# Side-chain substitutions in a minibinder against a deaminase

The target was a deaminase.

Target sequence: MVRKAVYTPEAPHPVGAYSQAIVAGDLLTISGQIPVDPATGRLSEGGPGEQTELIMRNIGAILSSVDLDYSDLVKVRIYTTGLKHFKEINEVYSRFFDKEPPARVFVEVSALPLGALVEIEAEAYLGK

Starting binder sequence: QTLLERLLEQWQAGLAIVRGLQAQKRALRHQLRAITDDGAASRARKASIRAQMDDLSAILAPMEEREKAIGDRMAQ

Structure prediction before any mutation:
Amino acid sequence: MVRKAVYTPEAPHPVGAYSQAIVAGDLLTISGQIPVDPATGRLSEGGPGEQTELIMRNIGAILSSVDLDYSDLVKVRIYTTGLKHFKEINEVYSRFFDKEPPARVFVEVSALPLGALVEIEAEAYLGK
Amino acid sequence: QTLLERLLEQWQAGLAIVRGLQAQKRALRHQLRAITDDGAASRARKASIRAQMDDLSAILAPMEEREKAIGDRMAQ
């Protein structure tokens, strides 16, 4: 079984004991992304929509580094600090999918790292 | 200028180059996925696109490895 850590400078650099993503066989599992600008390492101060856009772009960079795109996602888990943000998050998130969006969880949590409003983790299929 | 400031400048310069090359790869991947038939001309076109993506990957790999090393130094 192939097991390999994924790294791209187009996504936020890891600041702890985790990889941006792991390839394990035909599965890519992507660490939870908070809305950090990869060029500066700083959290976005924008609202939940702006934060979601940045997160999705960071996920896209990780996918691209292993020659995938958003259509290869099979599972997404969205965490937010307030379900009042659902509509704004969903409107931005939905723009990244054309057909057959991935399976999804969308839940409220009490807090996210660095005071983020949104965090998204994802899984993709690498098979041909 | 501090060591950290020099590392950040070096890292950001490399990031800009990686972004440009990755954008070229993304465009090629979109072209590749748009070819849905299996005729001989389409197979040849797909193979040409894959070869171009492989060339970009070979250029990108050492650049991305260096970017990781710089980022690791900045994160300590």
């Amino acid at each position: 079984m192939v097991r390999k850590a994924v790294y791209t400078p187009e996504a936020p650099h890891p600041v702890g004991a985790y990889s941006q993503a792991i390839v394990a066989g035909d599965l890519l599992t992507i660490s939870g992304q908070i809305p950090v600008d990869p060029a500066t390492g700083r959290l976005s101060e924008g609202g939940p929509g702006e934060q979601t856009e940045l997160i999705m772009r960071n996920i896209g960079a990780i996918l691209s580094s292993v020659d995938l795109d958003y259509s290869d996602l099979v599972k997404v888990r969205i965490y937010t600090t307030g379900l009042k943000h659902f509509k704004e998050i969903n409107e931005v998130y939905s723009r990244f999918f054309d057909k057959e969006p991935p399976a999804r969880v969308f839940v409220e949590v009490s807090a996210l790292p660095l005071g983020a409003l949104v965090e998204i983790e994802a899984e993709a299929y690498l098979g041909k | 200028q501090t060591l950290l400031e020099r590392l950040l400048e070096q890292w950001q310069a490399g990031l800009a180059i990686v972004r440009g090359l990755q954008a070229q790869k993304r465009a090629l991947r979109h072209q590749l996925r748009a070819i849905t038939d299996d005729g001989a001309a389409s197979r040849a076109r797909k193979a040409s696109i894959r070869a171009q993506m492989d060339d970009l990957s070979a250029i990108l790999a050492p650049m991305e490895e260096r970017e990781k090393a710089i980022g690791d130094r900045m994160a300590q």

All structures and effects on binding were computed rather than measured, with designs compared by a model's score for the interface.

## Helix 1 beside target Glu10

R26D, made in the starting binder, gave a large predicted loss. Binder Arg26 had formed a salt bridge with target Glu10 and rested against target Ser64, whereas the aspartate design could not be placed reliably on the target. Putting a negative charge near Glu10 may have contributed in this sequence, but no dependable structure was available to check that idea. The starting binder remained the parent sequence.

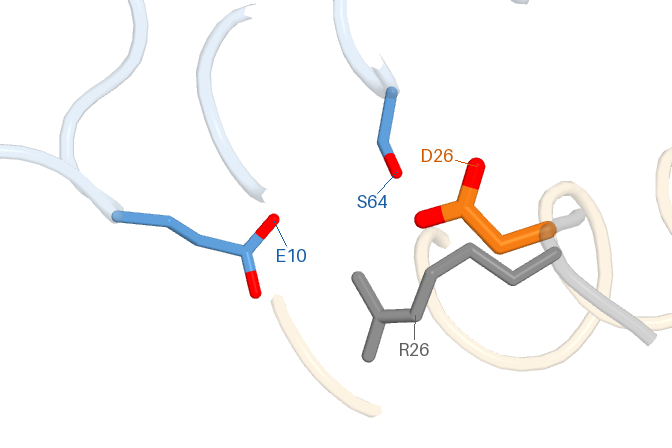
R26D laid onto the parent's pose near target Glu10 and Ser64, with the old side chain in gray, the new one in orange and target residues in blue. Throughout, dashed lines are the polar contacts of just the one model drawn; some don't hold up in repeat predictions, and the text doesn't count them.

R19G was predicted to be deleterious. Binder Arg19 had lain against target Glu10, and with glycine the model found no convincing arrangement of the complex. Glycine removes the side chain and tends to destabilize helices, so either effect could have been responsible.

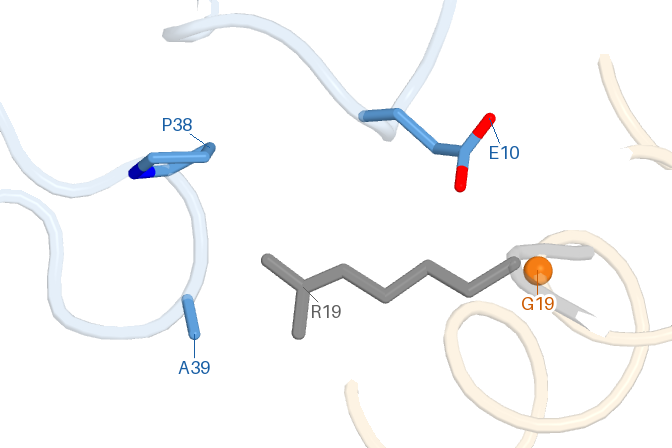
R19G with target Glu10, Pro38 and Ala39.

R19K was inferior to the parent sequence by the score. Lysine preserved the positive charge, yet the binding mode was again uncertain. Together with the glycine result, this suggested that the contact with target Glu10 depended on arginine's reach or its flat guanidinium group, and that charge alone was insufficient.

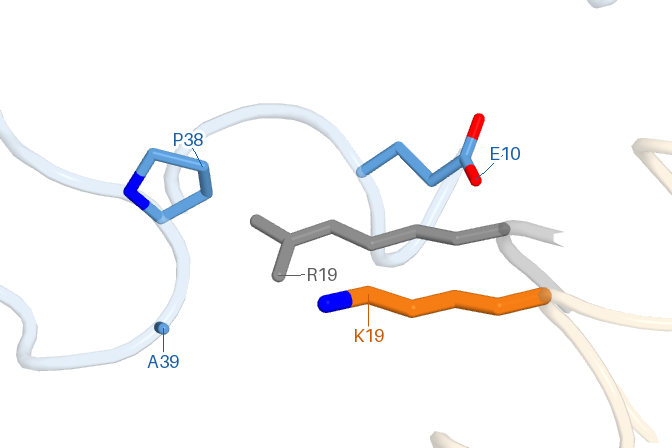
R19K beside target Glu10, Pro38 and Ala39.

## Helix 2 at target Tyr7 and Pro9

E64V gave a large predicted gain. Binder Glu64 had contacted target Pro9, while valine fitted against both Pro9 and Tyr7. The rings of these loop residues offer a largely nonpolar surface, which probably suited a compact hydrophobic side chain better than a carboxylate that prefers to stay in water. The E64V design became the parent sequence.

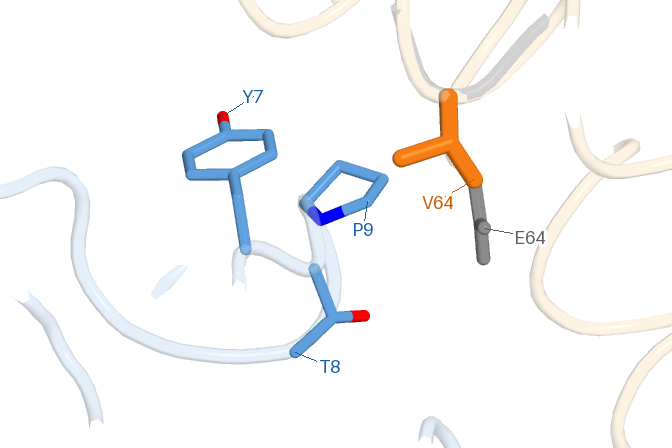
E64V with target Tyr7, Thr8 and Pro9.

## Helix 1 at the acidic patch

R33T was predicted to be harmful. Binder Arg33 had formed salt bridges with target Asp69 and Asp72, and threonine made no persistent contact with the target. A short, uncharged side chain could not replace that pairing, and its branching at the beta carbon may also have suited the helix poorly.

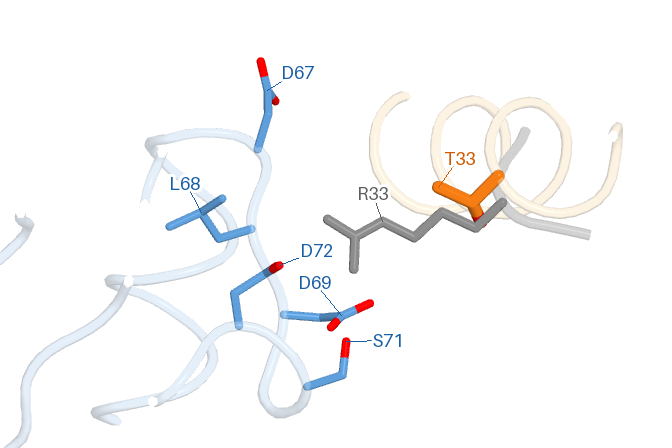
R33T near target Asp67, Asp69, Ser71 and Asp72.

R33I produced a predicted loss. Isoleucine likewise gave up the salt bridges to target Asp69 and Asp72 without finding another partner. Like threonine it is beta-branched, so these designs could not separate the cost of losing arginine from the cost of introducing that shape. Arg33 was retained.

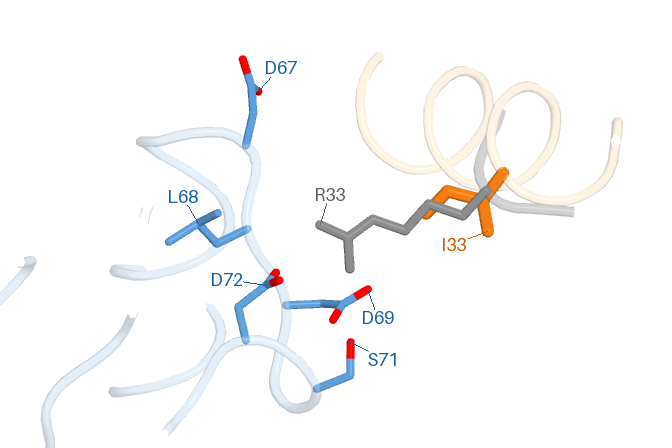
R33I near target Asp67, Leu68, Asp69 and Asp72.

## Helix 2 between target Tyr7 and His13

K68N was predicted to be severely damaging. Binder Lys68 had lain against target Tyr7, and the asparagine design had no trustworthy placement. The methylene groups of lysine can cover part of an aromatic ring, a role for which asparagine was probably too short and polar.

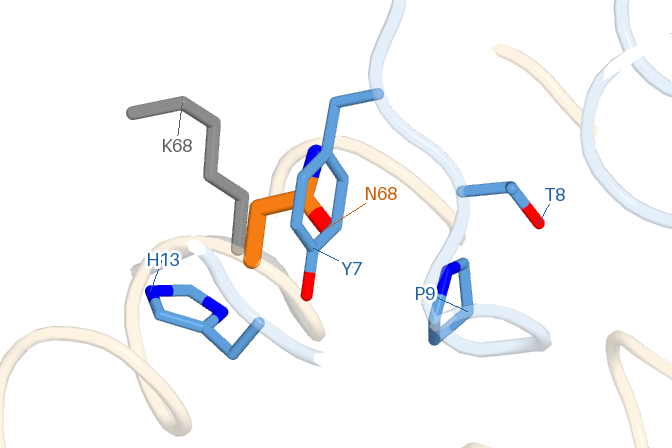
K68N laid onto the parent's pose, with target Tyr7, Pro9 and His13.

G71N was inferior by the score. Binder Gly71 had only grazed target His13, whereas asparagine packed against it and formed a hydrogen bond. Elsewhere, binder Arg29 gained a hydrogen bond to the backbone of target Leu68, but binder Asp72 lost its side-chain hydrogen bond to His13. The new residue may therefore have displaced a more useful partner for the histidine.

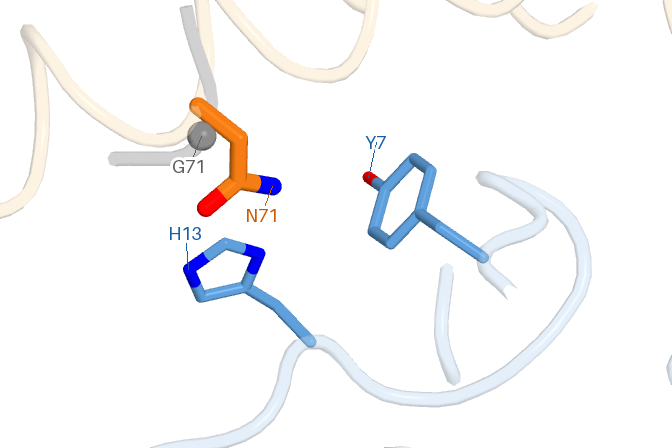
G71N with target Tyr7 and His13.

## Helix 1 beside target Asp67

R29P brought a large predicted loss. In the parent sequence binder Arg29 rested against target Asp67, and with proline the complex could not be modelled with confidence. Proline lacks the amide hydrogen needed for helical hydrogen bonding, so it probably disturbed helix 1 as well as removing a contact.

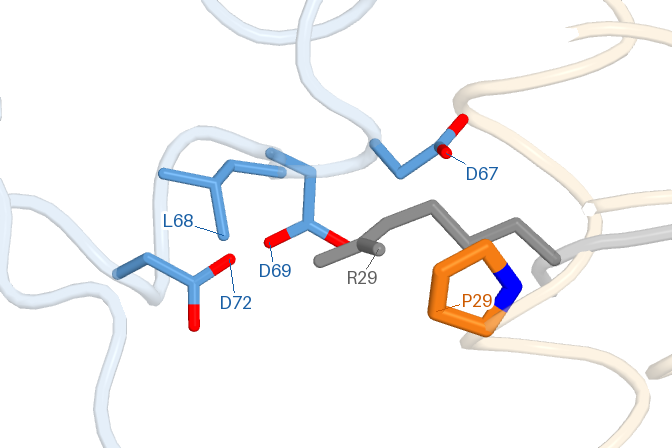
R29P laid onto the parent's pose, near target Asp67, Leu68, Asp69 and Asp72.

## The target loop from Tyr7 to His13

V64A was far inferior to the parent sequence by the score. Binder Val64 had sat against target Tyr7 and Pro9, but alanine scarcely reached either. Since both glutamate and alanine fared much worse than valine, this position appeared to need enough nonpolar bulk to meet the two rings.

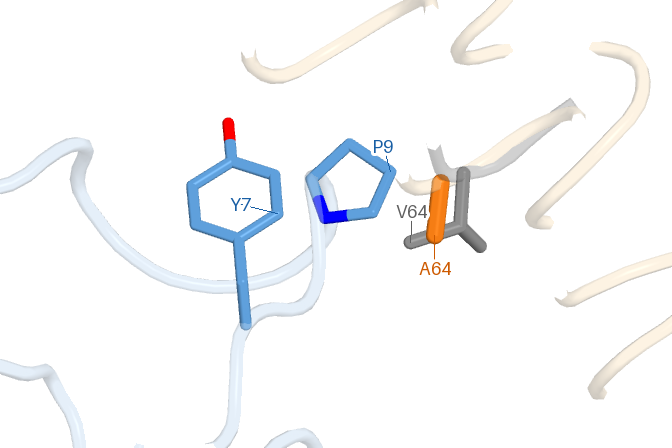
V64A beside target Tyr7 and Pro9.

D72N was predicted to be deleterious. Binder Asp72 had engaged target His13 through backbone and side-chain hydrogen bonding, and asparagine kept only the side-chain interaction. Binder Arg29 gained a hydrogen bond to the backbone of target Leu68, which evidently did not compensate. As the two residues are similar in size, the carboxylate's charge or bonding geometry may have mattered.

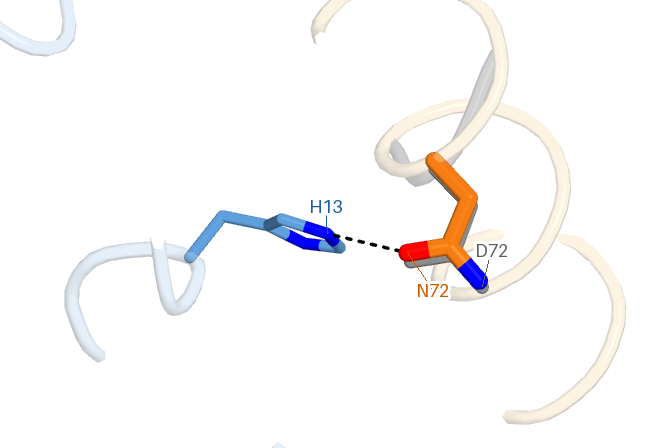
Binder mutation D72N with target His13.

K68E resulted in a predicted loss. Glutamate still lay against target Tyr7, as lysine had, so the contacts did not explain the result, although the reversed charge was a possible cause. The penalty was smaller than for asparagine, consistent with a longer side chain preserving some useful packing.

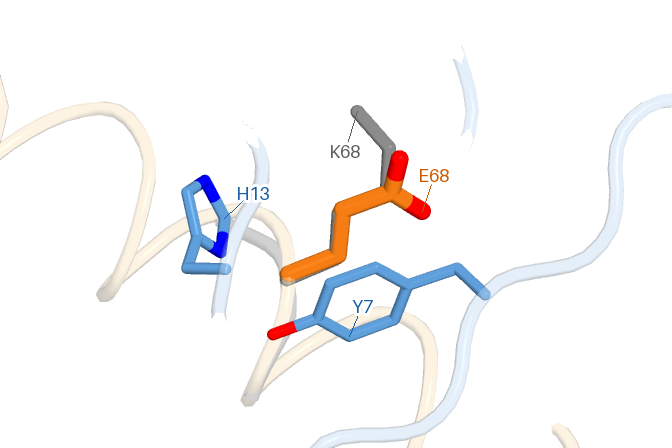
K68E with target Tyr7 and His13.

L15M was predicted to be harmful. Binder Leu15, on helix 1, had nestled among target Pro9, Glu10 and Ala39, while methionine only skimmed Pro9, Pro38 and Ala39. Binder Arg26 also lost its salt bridge to target Glu10, although binder Arg29 gained a hydrogen bond to the backbone of target Leu68. Leucine's branched end probably filled the space between the target loops better than the slender, flexible methionine.

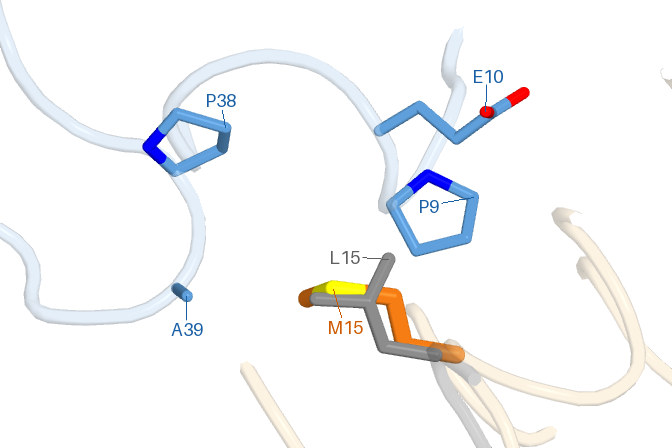
L15M among target Pro9, Glu10, Pro38 and Ala39.

D72T gave a large predicted loss. Threonine made only glancing contact with target His13, without the hydrogen bonding of aspartate, and binder Leu15 lost its contact with target Ala39. Aspartate, asparagine and threonine thus ranked in the order of how fully they bonded to His13, suggesting that this interaction helped to seat the binder.

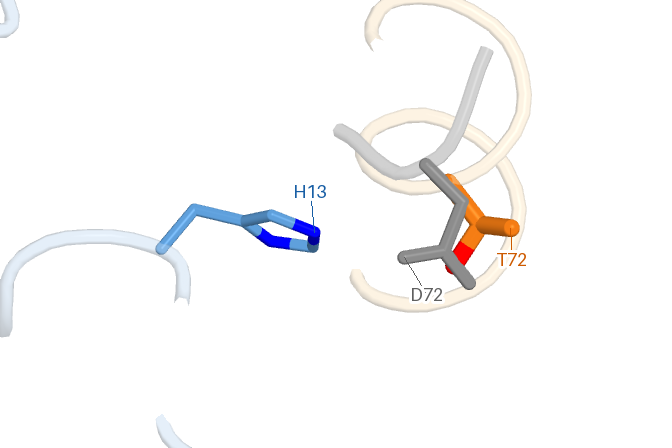
Binder mutation D72T beside target His13.

W11F was predicted to be beneficial. In the parent sequence, binder Trp11 on helix 1 contacted target Pro9 and Ala39, and phenylalanine kept only the Pro9 contact. The smaller ring may have been easier to accommodate, but the contacts alone did not account for the gain. The W11F/E64V design became the parent sequence.

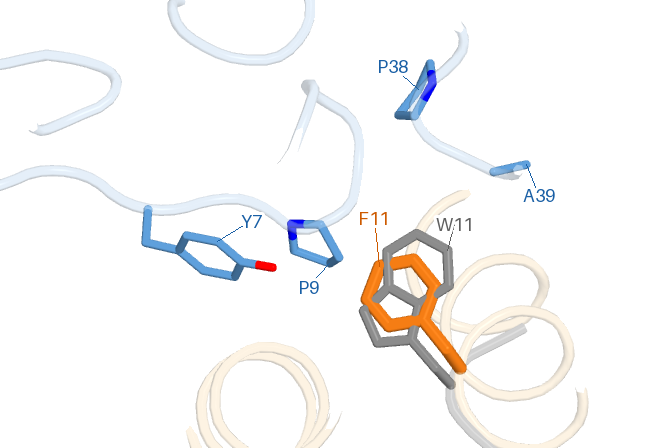
W11F with target Tyr7, Pro9, Pro38 and Ala39.

G71A was predicted to be neutral. Alanine rested against target His13, which glycine had hardly reached, while binder Asp72 lost its backbone hydrogen bond to that residue. As with asparagine at position 71, added contact came at a neighbour's expense, and here the effects may have cancelled. Glycine was kept.

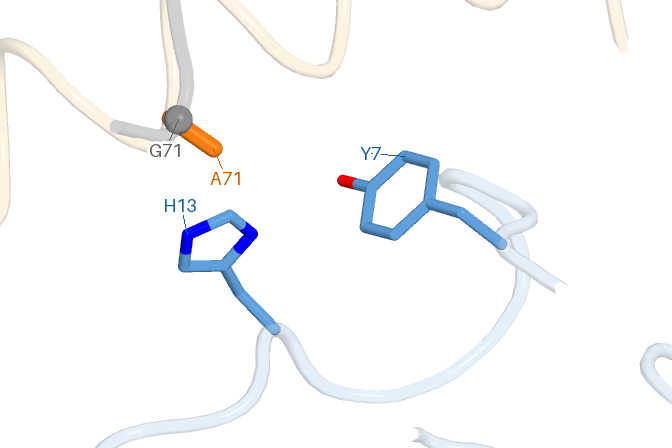
G71A near target Tyr7 and His13.

E67D was predicted to be highly damaging. Binder Glu67, on helix 2, had leaned on target Pro9, and the aspartate design gave no reliable bound structure. The charge was unchanged, which pointed to the missing methylene group: aspartate has less reach toward the proline ring and is also a poorer helix former.

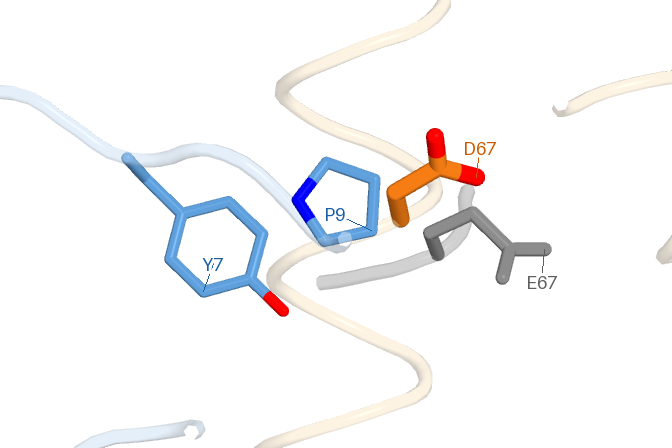
Binder mutation E67D with target Tyr7 and Pro9.

## Helix 1 along target Ser64 to Asp72

R33A was predicted to be tolerated, ranking about level with the parent sequence, and was not carried forward. Alanine lost the salt bridges to target Asp69 and Asp72 and made no lasting contact of its own, so those bridges appeared dispensable here. Alanine favors helices more than threonine or isoleucine does, which could explain its milder effect. However, those mutations were made before W11F, so the comparison was imperfect.

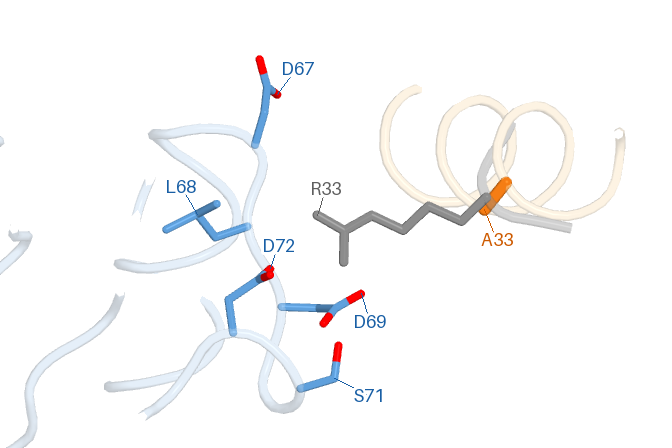
R33A near target Asp67, Asp69, Ser71 and Asp72.

R26D, made this time in the W11F/E64V parent sequence, was superior by the score and was kept. Aspartate gave up the salt bridge to target Glu10 and replaced arginine's packing on target Ser64 with a hydrogen bond. Binder Gln22 gained packing against Ser64 and a hydrogen bond to its backbone, and binder Arg33 gained a hydrogen bond to the backbone of target Asp67. The shorter side chain may have let helix 1 settle against this surface.

The same mutation had caused a large predicted loss in the starting binder. Possibly a better fit around target Pro9 made the Glu10 salt bridge expendable, but no design showed whether E64V, W11F or the pair was responsible for the reversal.

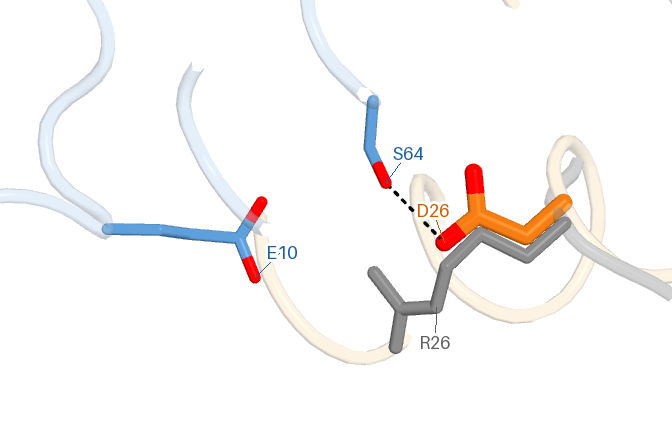
R26D with target Glu10 and Ser64.

## The whole interface

The best design overall was W11F/R26D/E64V. It was far superior to the starting binder by the score, and its interface was predicted with confidence.

Final binder sequence: QTLLERLLEQFQAGLAIVRGLQAQKDALRHQLRAITDDGAASRARKASIRAQMDDLSAILAPMVEREKAIGDRMAQ

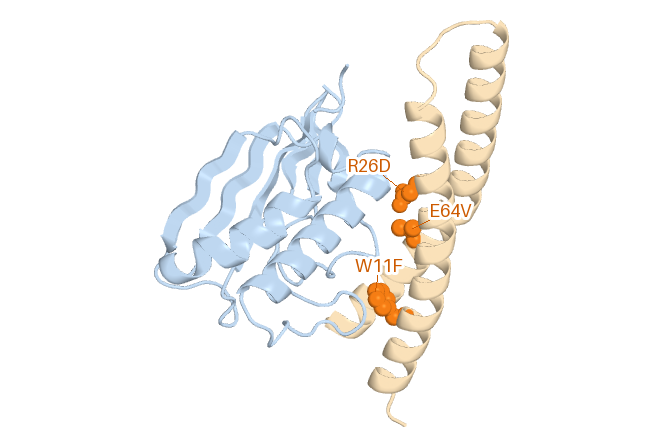
The whole final complex, with the target in pale blue, the binder in pale orange and the side chains changed by W11F/R26D/E64V as orange spheres.

The predictions favored closely fitted packing around target Tyr7 and Pro9. On the binder, this meant valine at 64 over glutamate or alanine, phenylalanine at 11 over tryptophan, and leucine at 15 over methionine. They also favored long side chains along the same loop, with binder Glu67 against target Pro9, binder Lys68 against target Tyr7 and binder Arg19 against target Glu10. Even replacements that conserved charge were penalized at 19 and 67.

At target His13, the preferred arrangement was a hydrogen-bonding aspartate at binder position 72, with glycine or alanine beside it at 71. Along target Ser64 to Asp72, the best model used polar binder residues: Gln22 and Asp26 met target Ser64, Lys25 and Arg29 met target Asp67, and Arg33 reached the acidic patch. Aspartate at 26 was favored only with Phe11 and Val64 already present, and in the W11F/E64V design alanine served about as well as arginine at 33.

The predictions argued against proline at 29, glycine at 19, beta-branched residues at 33, asparagine at 71, and replacements that weakened the packing on target Tyr7 and Pro9 or the side-chain hydrogen bond from binder Asp72 to target His13.